# Reshaping a nanobody against an Acetobacter Arc-like protein

A tyrosine stands out from a helix of the target, an Arc-like DNA binding domain-containing protein from Acetobacter. Around it lie a glutamine, several acidic side chains and a hydrophobic patch.

Target sequence: MSNSESQLHVRVPARLKAEIESAAKASGRSMNAEIVYRLESGIPDDSPGLRFLKEEAAELEFQIDGLKRERAEQSAQVKDYEKIGGDLVASAILRMEIRATTARLVEAESRLRRIRRVIDGC

Starting nanobody: EVQLQASGGGLVQAGGSLRLSCAASRSNGIMILAGWYRQAPGKQRELVASILLEDNAKYPDSVKGRFAISRDNAENTVYLQMNSLKPEDTAVYYCNTFFDGGNNFWGQGTQVTVSS

The two are predicted to dock like this:
Amino acid sequence: MSNSESQLHVRVPARLKAEIESAAKASGRSMNAEIVYRLESGIPDDSPGLRFLKEEAAELEFQIDGLKRERAEQSAQVKDYEKIGGDLVASAILRMEIRATTARLVEAESRLRRIRRVIDGC
Amino acid sequence: EVQLQASGGGLVQAGGSLRLSCAASRSNGIMILAGWYRQAPGKQRELVASILLEDNAKYPDSVKGRFAISRDNAENTVYLQMNSLKPEDTAVYYCNTFFDGGNNFWGQGTQVTVSS
């Protein structure tokens, strides 16, 4: 029966950080303990912490949509080059770019899934 | 990050010439693949020139023999020489480049208008 910990890397508004610092000091808890306490207490939908996580999720959704459009554009470029008899090396360069964009998309989607699990478990 | 600045467009009479330039704001390695696209109102975009490395250039039949792509490695600049221009060459022209250090970059468009 071990209770493993993992890291959650998020950006917070300066005002929220200051609020959490004040609450941690008043309660005698560390910053980490205060954050965990608020998350475990089922913070109401309009809490600053939950709003921040929802805003971060929305930013990731926007980024993911942009990456999908970028990948679609890169795929169209492969077809453009094929129309003029493009070199195999040129095609390989374009496909390497598609692979790089796909890797960024996978990472962003994975991060979004992790944040959504936190939001939904409240 | 890397910004591509396209220039050299303008108004020209049919049969005339223009030279477009596309300069990178900073080096991100070596440009290994570059291309010029055009898009006229209501039409799909078209790749009208590509150059791989130093001198492997490709063109569609519509511009072959009239357009020439070239590059200046020292200045990180790609050129499009357009000769014997026709009214159907009227479009916004865009450059696109790939560097050996990564990513695909697009320039802003430059308008080319060929009057009859």

Numbering runs sequentially along each chain, not by an antibody scheme. Every structure and effect described here is computed rather than measured. Each round makes substitutions in the template, the best design so far.

At the start, the binder's framework residues Tyr37, Arg45 and Leu47 lie along the helix carrying target Glu73, Gln77, Asp80 and Tyr81. Its three binding loops, CDR1 to CDR3, supply further contacts.

## Round 1: Leu52→Trp, Tyr59→Leu, Asn96→Gln

Problem: What happens when CDR2 gains one aromatic ring and loses another, while a CDR3 amide lengthens?

Solution: The predicted effect is strongly negative, and the template stays. Binder Leu52 packs against target Asp87 and Val89, Tyr59 grazes target Ile84, and Asn96 hydrogen-bonds to target Gln77. The variant has no reliable pose, so crowding or a misplaced amide can only be suspected.

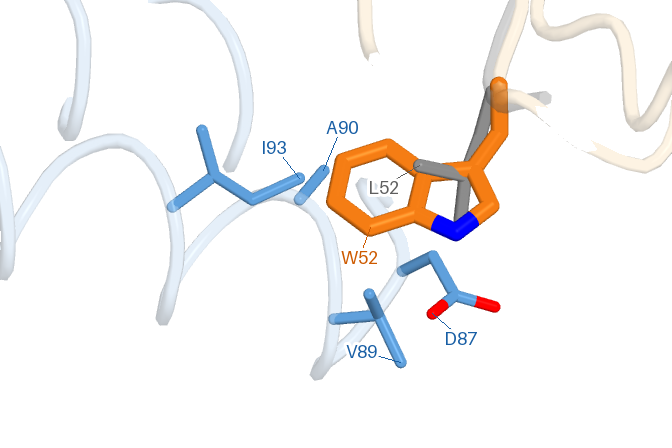
Leu52→Trp overlaid on the template's pose near target Asp87, Val89, Ala90 and Ile93, with the old side chain gray, the new one orange and target residues blue. Only one of the repeated predictions is pictured each time, with dashes for its possible hydrogen bonds; only those that persist from model to model count as bonds in the text.

## Round 2: Leu33→Tyr, Lys58→Gly, Asn96→Tyr

Problem: How do tyrosines in CDR1 and CDR3 fare alongside a glycine in CDR2?

Solution: They are predicted to impair binding severely, leaving the template unchanged. Binder Leu33 rests on target Tyr81 and Ala90, and Lys58 on target Ile84. Glycine has no side chain to pack, and the rings may be too bulky, but no dependable pose emerges to check this.

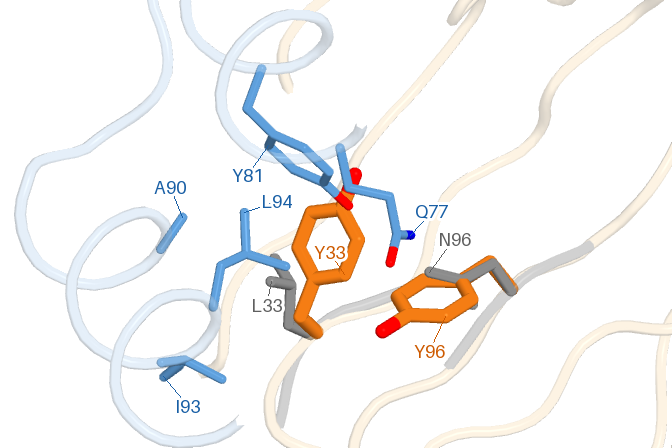
Leu33→Tyr and Asn96→Tyr overlaid on the template's pose near target Gln77, Tyr81 and Ala90.

## Round 3: Leu33→Val, Leu52→Met, Gly102→Leu

Problem: What follows from placing a different hydrophobic side chain in each loop?

Solution: This variant is expected to be a much weaker binder and is dropped. Valine shortens the side chain facing target Tyr81, methionine alters the one facing target Val89, and leucine fills out a glycine near target Glu97. With the pose uncertain, the cause is unresolved.

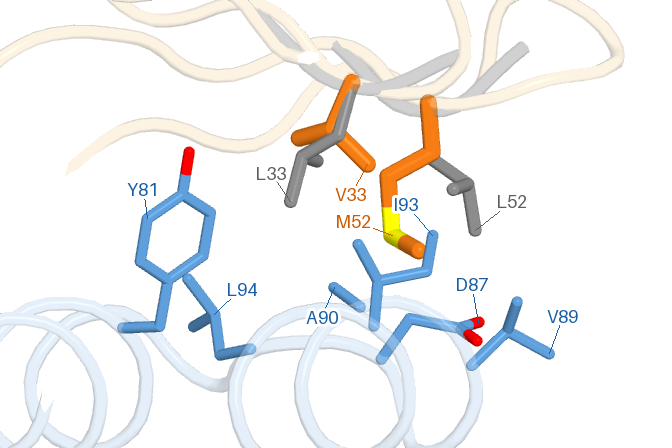
Leu33→Val and Leu52→Met overlaid on the template's pose near target Tyr81, Asp87, Val89 and Ala90.

## Round 4: Gly35→Met, Asn96→Leu, Phe98→Tyr

Problem: What is the effect of enlarging a CDR1 glycine and swapping polarity at two CDR3 positions?

Solution: The combination is predicted to be damaging, so the template remains. Binder Gly35 only brushes target Tyr81, while Phe98 packs against target Ile93, Leu94 and Glu97. The new pose is unreliable, though leucine's side chain cannot reproduce Asn96's hydrogen bond to target Gln77.

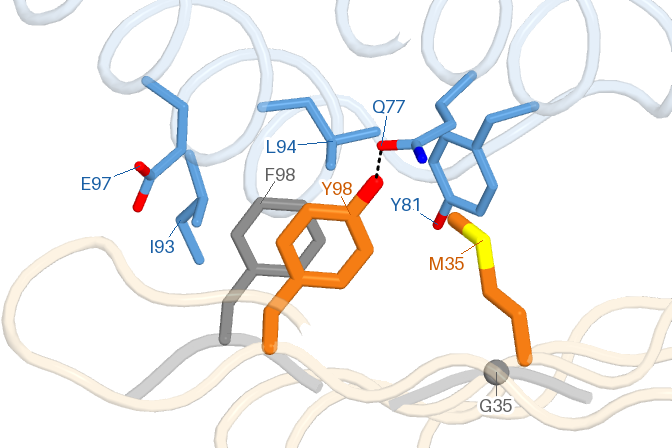
Phe98→Tyr and Gly35→Met with target Gln77, Tyr81, Ile93, Leu94 and Glu97.

## Round 5: Ile32→Leu, Leu52→Thr, Asn56→Thr

Problem: How does the complex respond to altered branching in CDR1 and two threonines in CDR2?

Solution: These substitutions are predicted to improve binding, and the variant becomes the template. Binder Leu32 keeps the contact with target Ile93. Thr52 packs against target Val89 and Ala90 instead of Asp87 and Val89, and Thr56 gives up the hydrogen bond to target Asp87.

Elsewhere, binder Leu33 reaches target Leu94 and Tyr37 hydrogen-bonds to target Asp80. A smaller CDR2 may let the binder settle closer, although no substitution is tested alone.

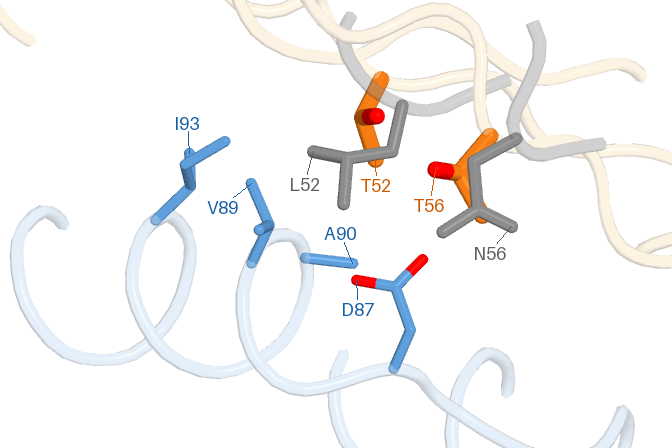
Leu52→Thr and Asn56→Thr with target Asp87, Val89, Ala90 and Ile93.

## Round 6: Gly35→Ala, Ser50→Pro, Tyr59→Phe

Problem: What comes of making one CDR1 and two CDR2 positions less polar?

Solution: The set is predicted to be tolerated, without displacing the template. Binder Ala35 still only grazes target Tyr81. Pro50 keeps serine's packing on that ring and adds target Ile84. That gain may be offset, since binder Lys58 and Phe59 leave target Ile84 and Tyr37 loses its hydrogen bond to target Asp80.

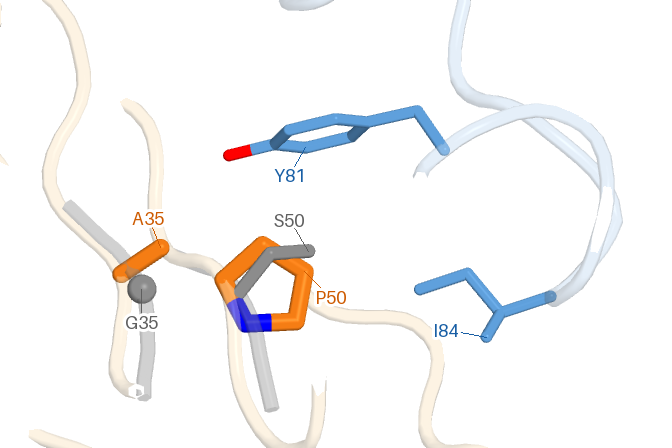
Ser50→Pro and Gly35→Ala with target Tyr81 and Ile84.

## Round 7: Ala34→Leu, Thr52→Leu

Problem: What do larger aliphatic side chains in CDR1 and CDR2 do?

Solution: They are predicted to destabilize the complex and are not kept. Binder Leu34 loses alanine's faint contact with target Tyr81, and Leu52 holds target Ala90 but not Val89. The pose shifts, pulling binder Leu33 off target Ala90 and Ile93. New contacts, including a backbone hydrogen bond from binder Thr97 to target Gln77, apparently do not compensate.

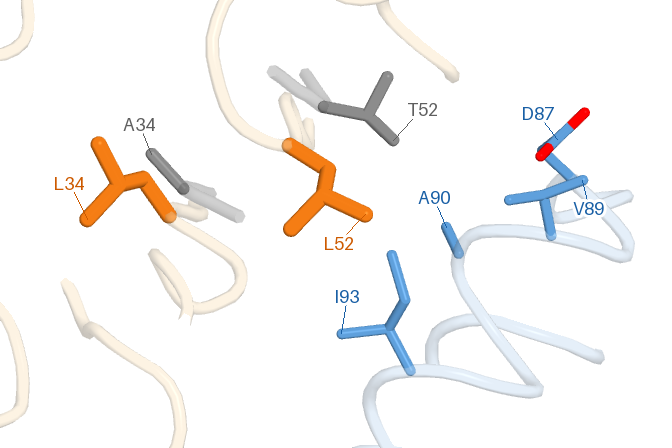
Thr52→Leu and Ala34→Leu with target Asp87, Val89, Ala90 and Ile93.

## Round 8: Leu33→Ile, Ser50→Pro, Asn103→Gly

Problem: How does proline in CDR2 combine with isoleucine in CDR1 and glycine in CDR3?

Solution: The predicted effect is negative, and the template stands. Binder Ile33 retains target Ala90, Ile93 and Leu94 but loses Tyr81. Pro50 behaves as in round 6, and position 103 makes no lasting contact. Since the earlier proline variant is neutral despite the same lost Tyr37 hydrogen bond, isoleucine's shape is a plausible cause.

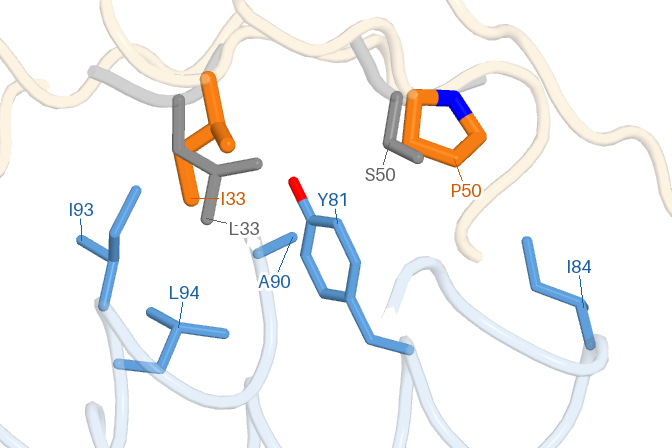
Leu33→Ile and Ser50→Pro with target Tyr81, Ile84, Ala90, Ile93 and Leu94.

## Round 9: Ser50→Ile, Thr52→Ser

Problem: What if one CDR2 side chain grows while another shrinks?

Solution: The pair is predicted to be highly damaging and is discarded. No trustworthy pose forms. Isoleucine may crowd target Tyr81 where compact serine and proline fit, while Ser52 lacks a methyl group that could pack against target Val89 and Ala90.

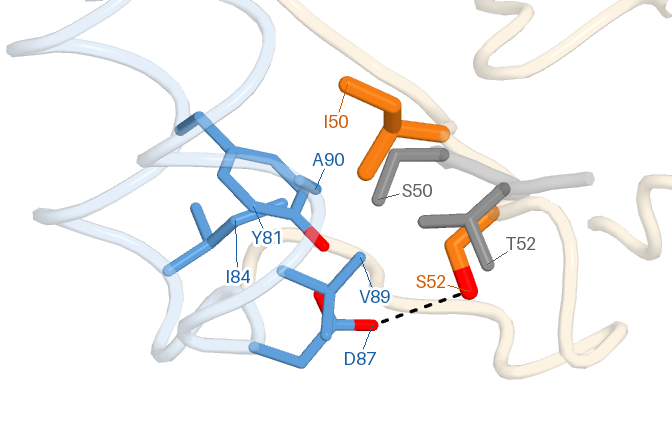
Ser50→Ile and Thr52→Ser with target Tyr81, Ile84, Val89 and Ala90.

## Round 10: Ala57→Thr, Phe98→Arg

Problem: What results from adding a hydroxyl in CDR2 and trading a CDR3 ring for a charge?

Solution: The exchange is predicted to be advantageous and enters the template. Binder Phe98 packs against target Gln77, Leu94 and Glu97, whereas Arg98 hydrogen-bonds to that glutamine. A positive charge plausibly suits this acidic surface. Position 57 has no steady target contact either way, which points to arginine without isolating it.

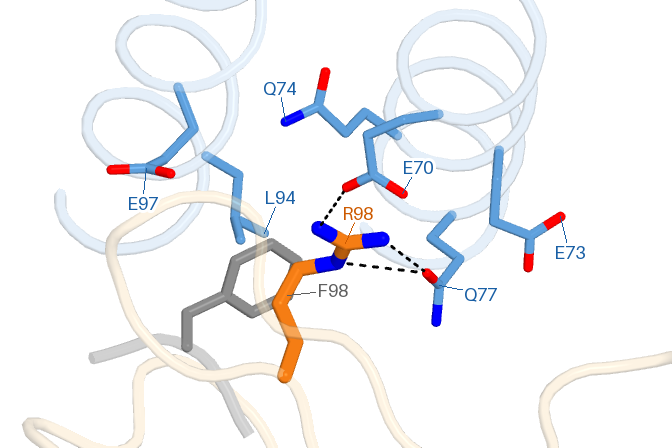
Phe98→Arg with target Glu70, Glu73, Gln74, Gln77, Leu94 and Glu97.

## Round 11: Ser50→Arg, Tyr59→Lys, Asn96→Ser

Problem: How do two positive charges in CDR2 fare with a shorter polar residue in CDR3?

Solution: They are predicted to destabilize the complex greatly, so the template stays. The pose is undetermined. Arginine may be too large beside target Tyr81, lysine replaces a ring near target Ile84, and serine may fall short of target Gln77.

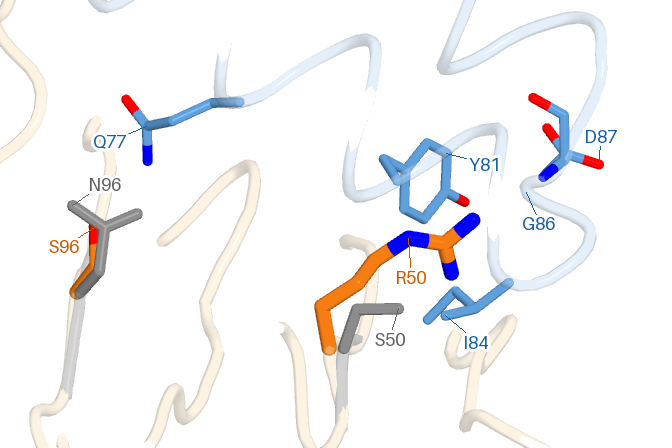
Ser50→Arg and Asn96→Ser overlaid on the template's pose near target Gln77, Tyr81 and Ile84.

## Round 12: Leu33→Trp, Lys58→Trp, Asn104→Tyr

Problem: What does a large aromatic residue in each loop do?

Solution: A far weaker binder is expected, and the template is retained. Binder Leu33 rests on target Tyr81, Asn104 hydrogen-bonds to target Gln77, and Lys58 now lines target Ile84, Gly85 and Gly86, hydrogen-bonding to the Gly85 backbone. Rigid rings could disrupt any of these, but the variant cannot be placed reliably.

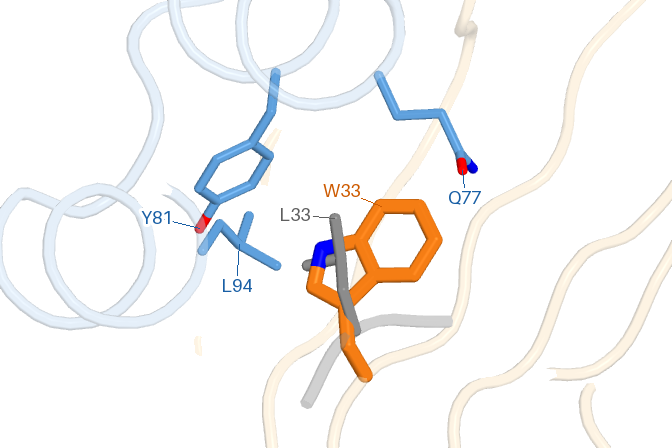
Leu33→Trp overlaid on the template's pose near target Gln77, Tyr81 and Leu94.

## Round 13: Leu33→Thr, Ser50→Thr, Tyr59→Trp

Problem: What is the effect of threonines in CDR1 and CDR2 together with a CDR2 tryptophan?

Solution: The predicted effect is sharply negative, and nothing carries forward. Binder Leu33 and Ser50 both pack against target Tyr81, and branching next to the backbone may fit that ring poorly. Without a credible pose, tryptophan near target Ile84 remains a suspect too.

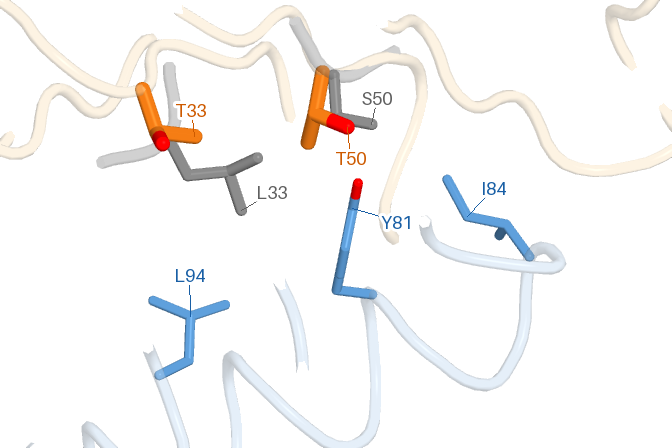
Leu33→Thr and Ser50→Thr overlaid on the template's pose near target Tyr81, Ile84 and Leu94.

## Round 14: Thr56→Val, Tyr59→Phe, Gly101→Asn

Problem: What happens when CDR2 loses two hydroxyls and CDR3 gains an amide?

Solution: Predicted binding is essentially unchanged, so the template remains. Binder Val56 packs against target Asp87 like the similarly shaped threonine, and Phe59 still skims target Ile84, suggesting both hydroxyls are dispensable. Asn101 loses glycine's light contact with target Glu97, and Asn104 its hydrogen bond to target Gln77, at little apparent cost.

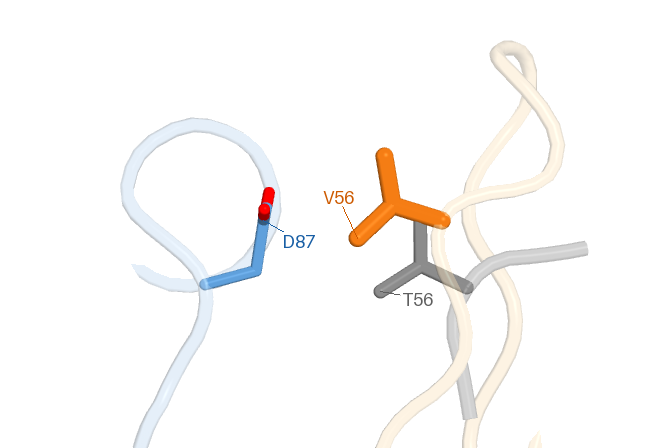
Thr56→Val with target Asp87.

## Round 15: Leu53→Ile, Asp100→Ser, Asn103→Leu

Problem: How does an isomer swap in CDR2 fare with a neutralized charge and a leucine in CDR3?

Solution: The trio is predicted to stabilize the complex and forms the new template. Contacts do not explain why: binder positions 53 and 103 make no steady ones, and position 100 only grazes target Glu97 before and after. Removing aspartate may ease repulsion from that glutamate, or the loop's shape may change.

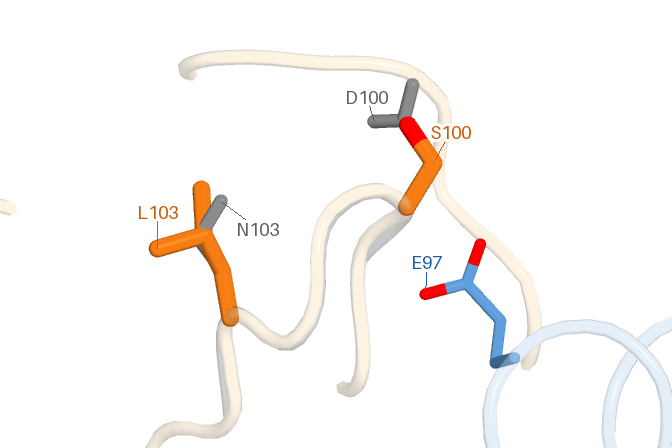
Asp100→Ser and Asn103→Leu with target Glu97.

## Round 16: Tyr59→Trp, Asn96→Gly

Problem: What follows when a CDR2 ring grows and a CDR3 side chain is removed?

Solution: This is predicted to impair binding heavily, and the template is kept. Glycine lacks the amide that bonds to target Gln77, and no convincing pose appears. Every variant replacing binder Asn96 loses its pose, but so do both with Trp59, so the blame cannot be divided.

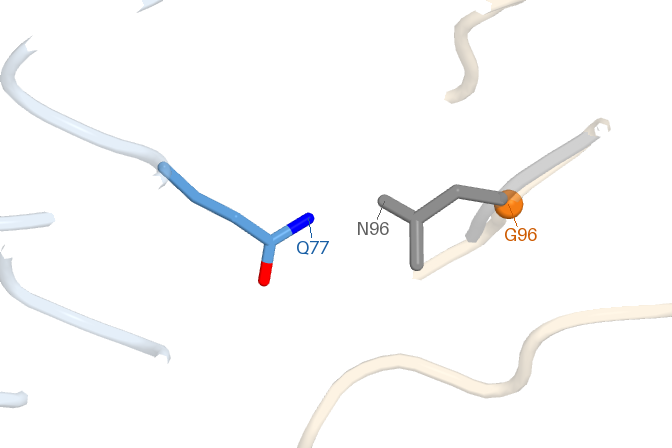
Asn96→Gly overlaid on the template's pose near target Gln77.

## Round 17: Thr52→Leu, Arg98→Phe, Leu103→Asn

Problem: What happens when one CDR2 and two CDR3 positions return to their starting residues?

Solution: The reversal is predicted to be very damaging and is not adopted. In the template, binder Arg98 forms a salt bridge with target Glu70, packs against target Gln74 and hydrogen-bonds to target Gln77. Phe98 packs more widely, reaching target Val78, Leu94 and Glu97, but supplies neither polar bond.

Binder Leu52 adds packing on target Tyr81 and Ala90, and Asn103 on target Glu70, while Leu32 leaves target Ile93 and Leu47 leaves target Tyr81. The lost polar bonds may outweigh the added packing, though all three substitutions could contribute.

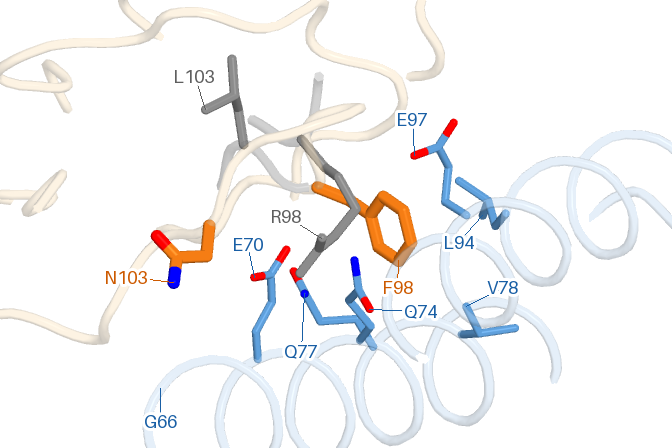
Arg98→Phe and Leu103→Asn with target Glu70, Gln74, Gln77, Val78, Leu94 and Glu97.

## The resulting design

The best design comes from round 15 and carries Ile32→Leu, Leu52→Thr, Leu53→Ile, Asn56→Thr, Ala57→Thr, Phe98→Arg, Asp100→Ser and Asn103→Leu. It is expected to be a much stronger binder than the start, with moderate confidence in the modelled interface.

Final nanobody: EVQLQASGGGLVQAGGSLRLSCAASRSNGIMLLAGWYRQAPGKQRELVASITIEDTTKYPDSVKGRFAISRDNAENTVYLQMNSLKPEDTAVYYCNTRFSGGLNFWGQGTQVTVSS

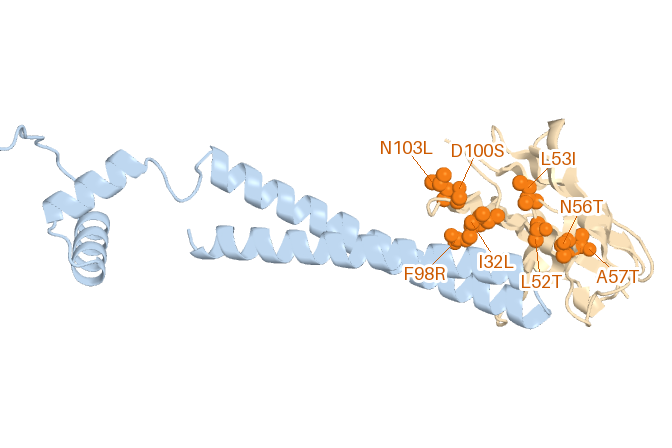
The whole final complex, with the target pale blue, the binder pale orange and side chains that differ from the start as orange spheres.

## What the target wants

The predictions favor hydrogen-bonding partners around target Gln77, supplied by binder Tyr37, Asn96, Arg98 and Asn104. They also favor positive charges facing the acidic helix: binder Arg45 pairs with target Glu73 and Asp80, and Arg98 with target Glu70. Near target Glu97, the favored loop has neutral Ser100 and backbone hydrogen bonds from Gly101 and Gly102.

Target Tyr81 appears to suit leucines at binder positions 33 and 47 and a compact residue at 50. Binder Leu32 covers target Ile93 and Leu94, Pro60 meets target Ile84, and flexible Lys58 follows the loop from target Gly85 to Asp87. Threonine is favored at binder position 52, and threonine or valine at 56.

The predictions argue against replacing binder Leu33 or Asn96, putting branched or long side chains at 50, or adding bulky rings to the loops. Because substitutions always come in groups, these preferences remain inferences.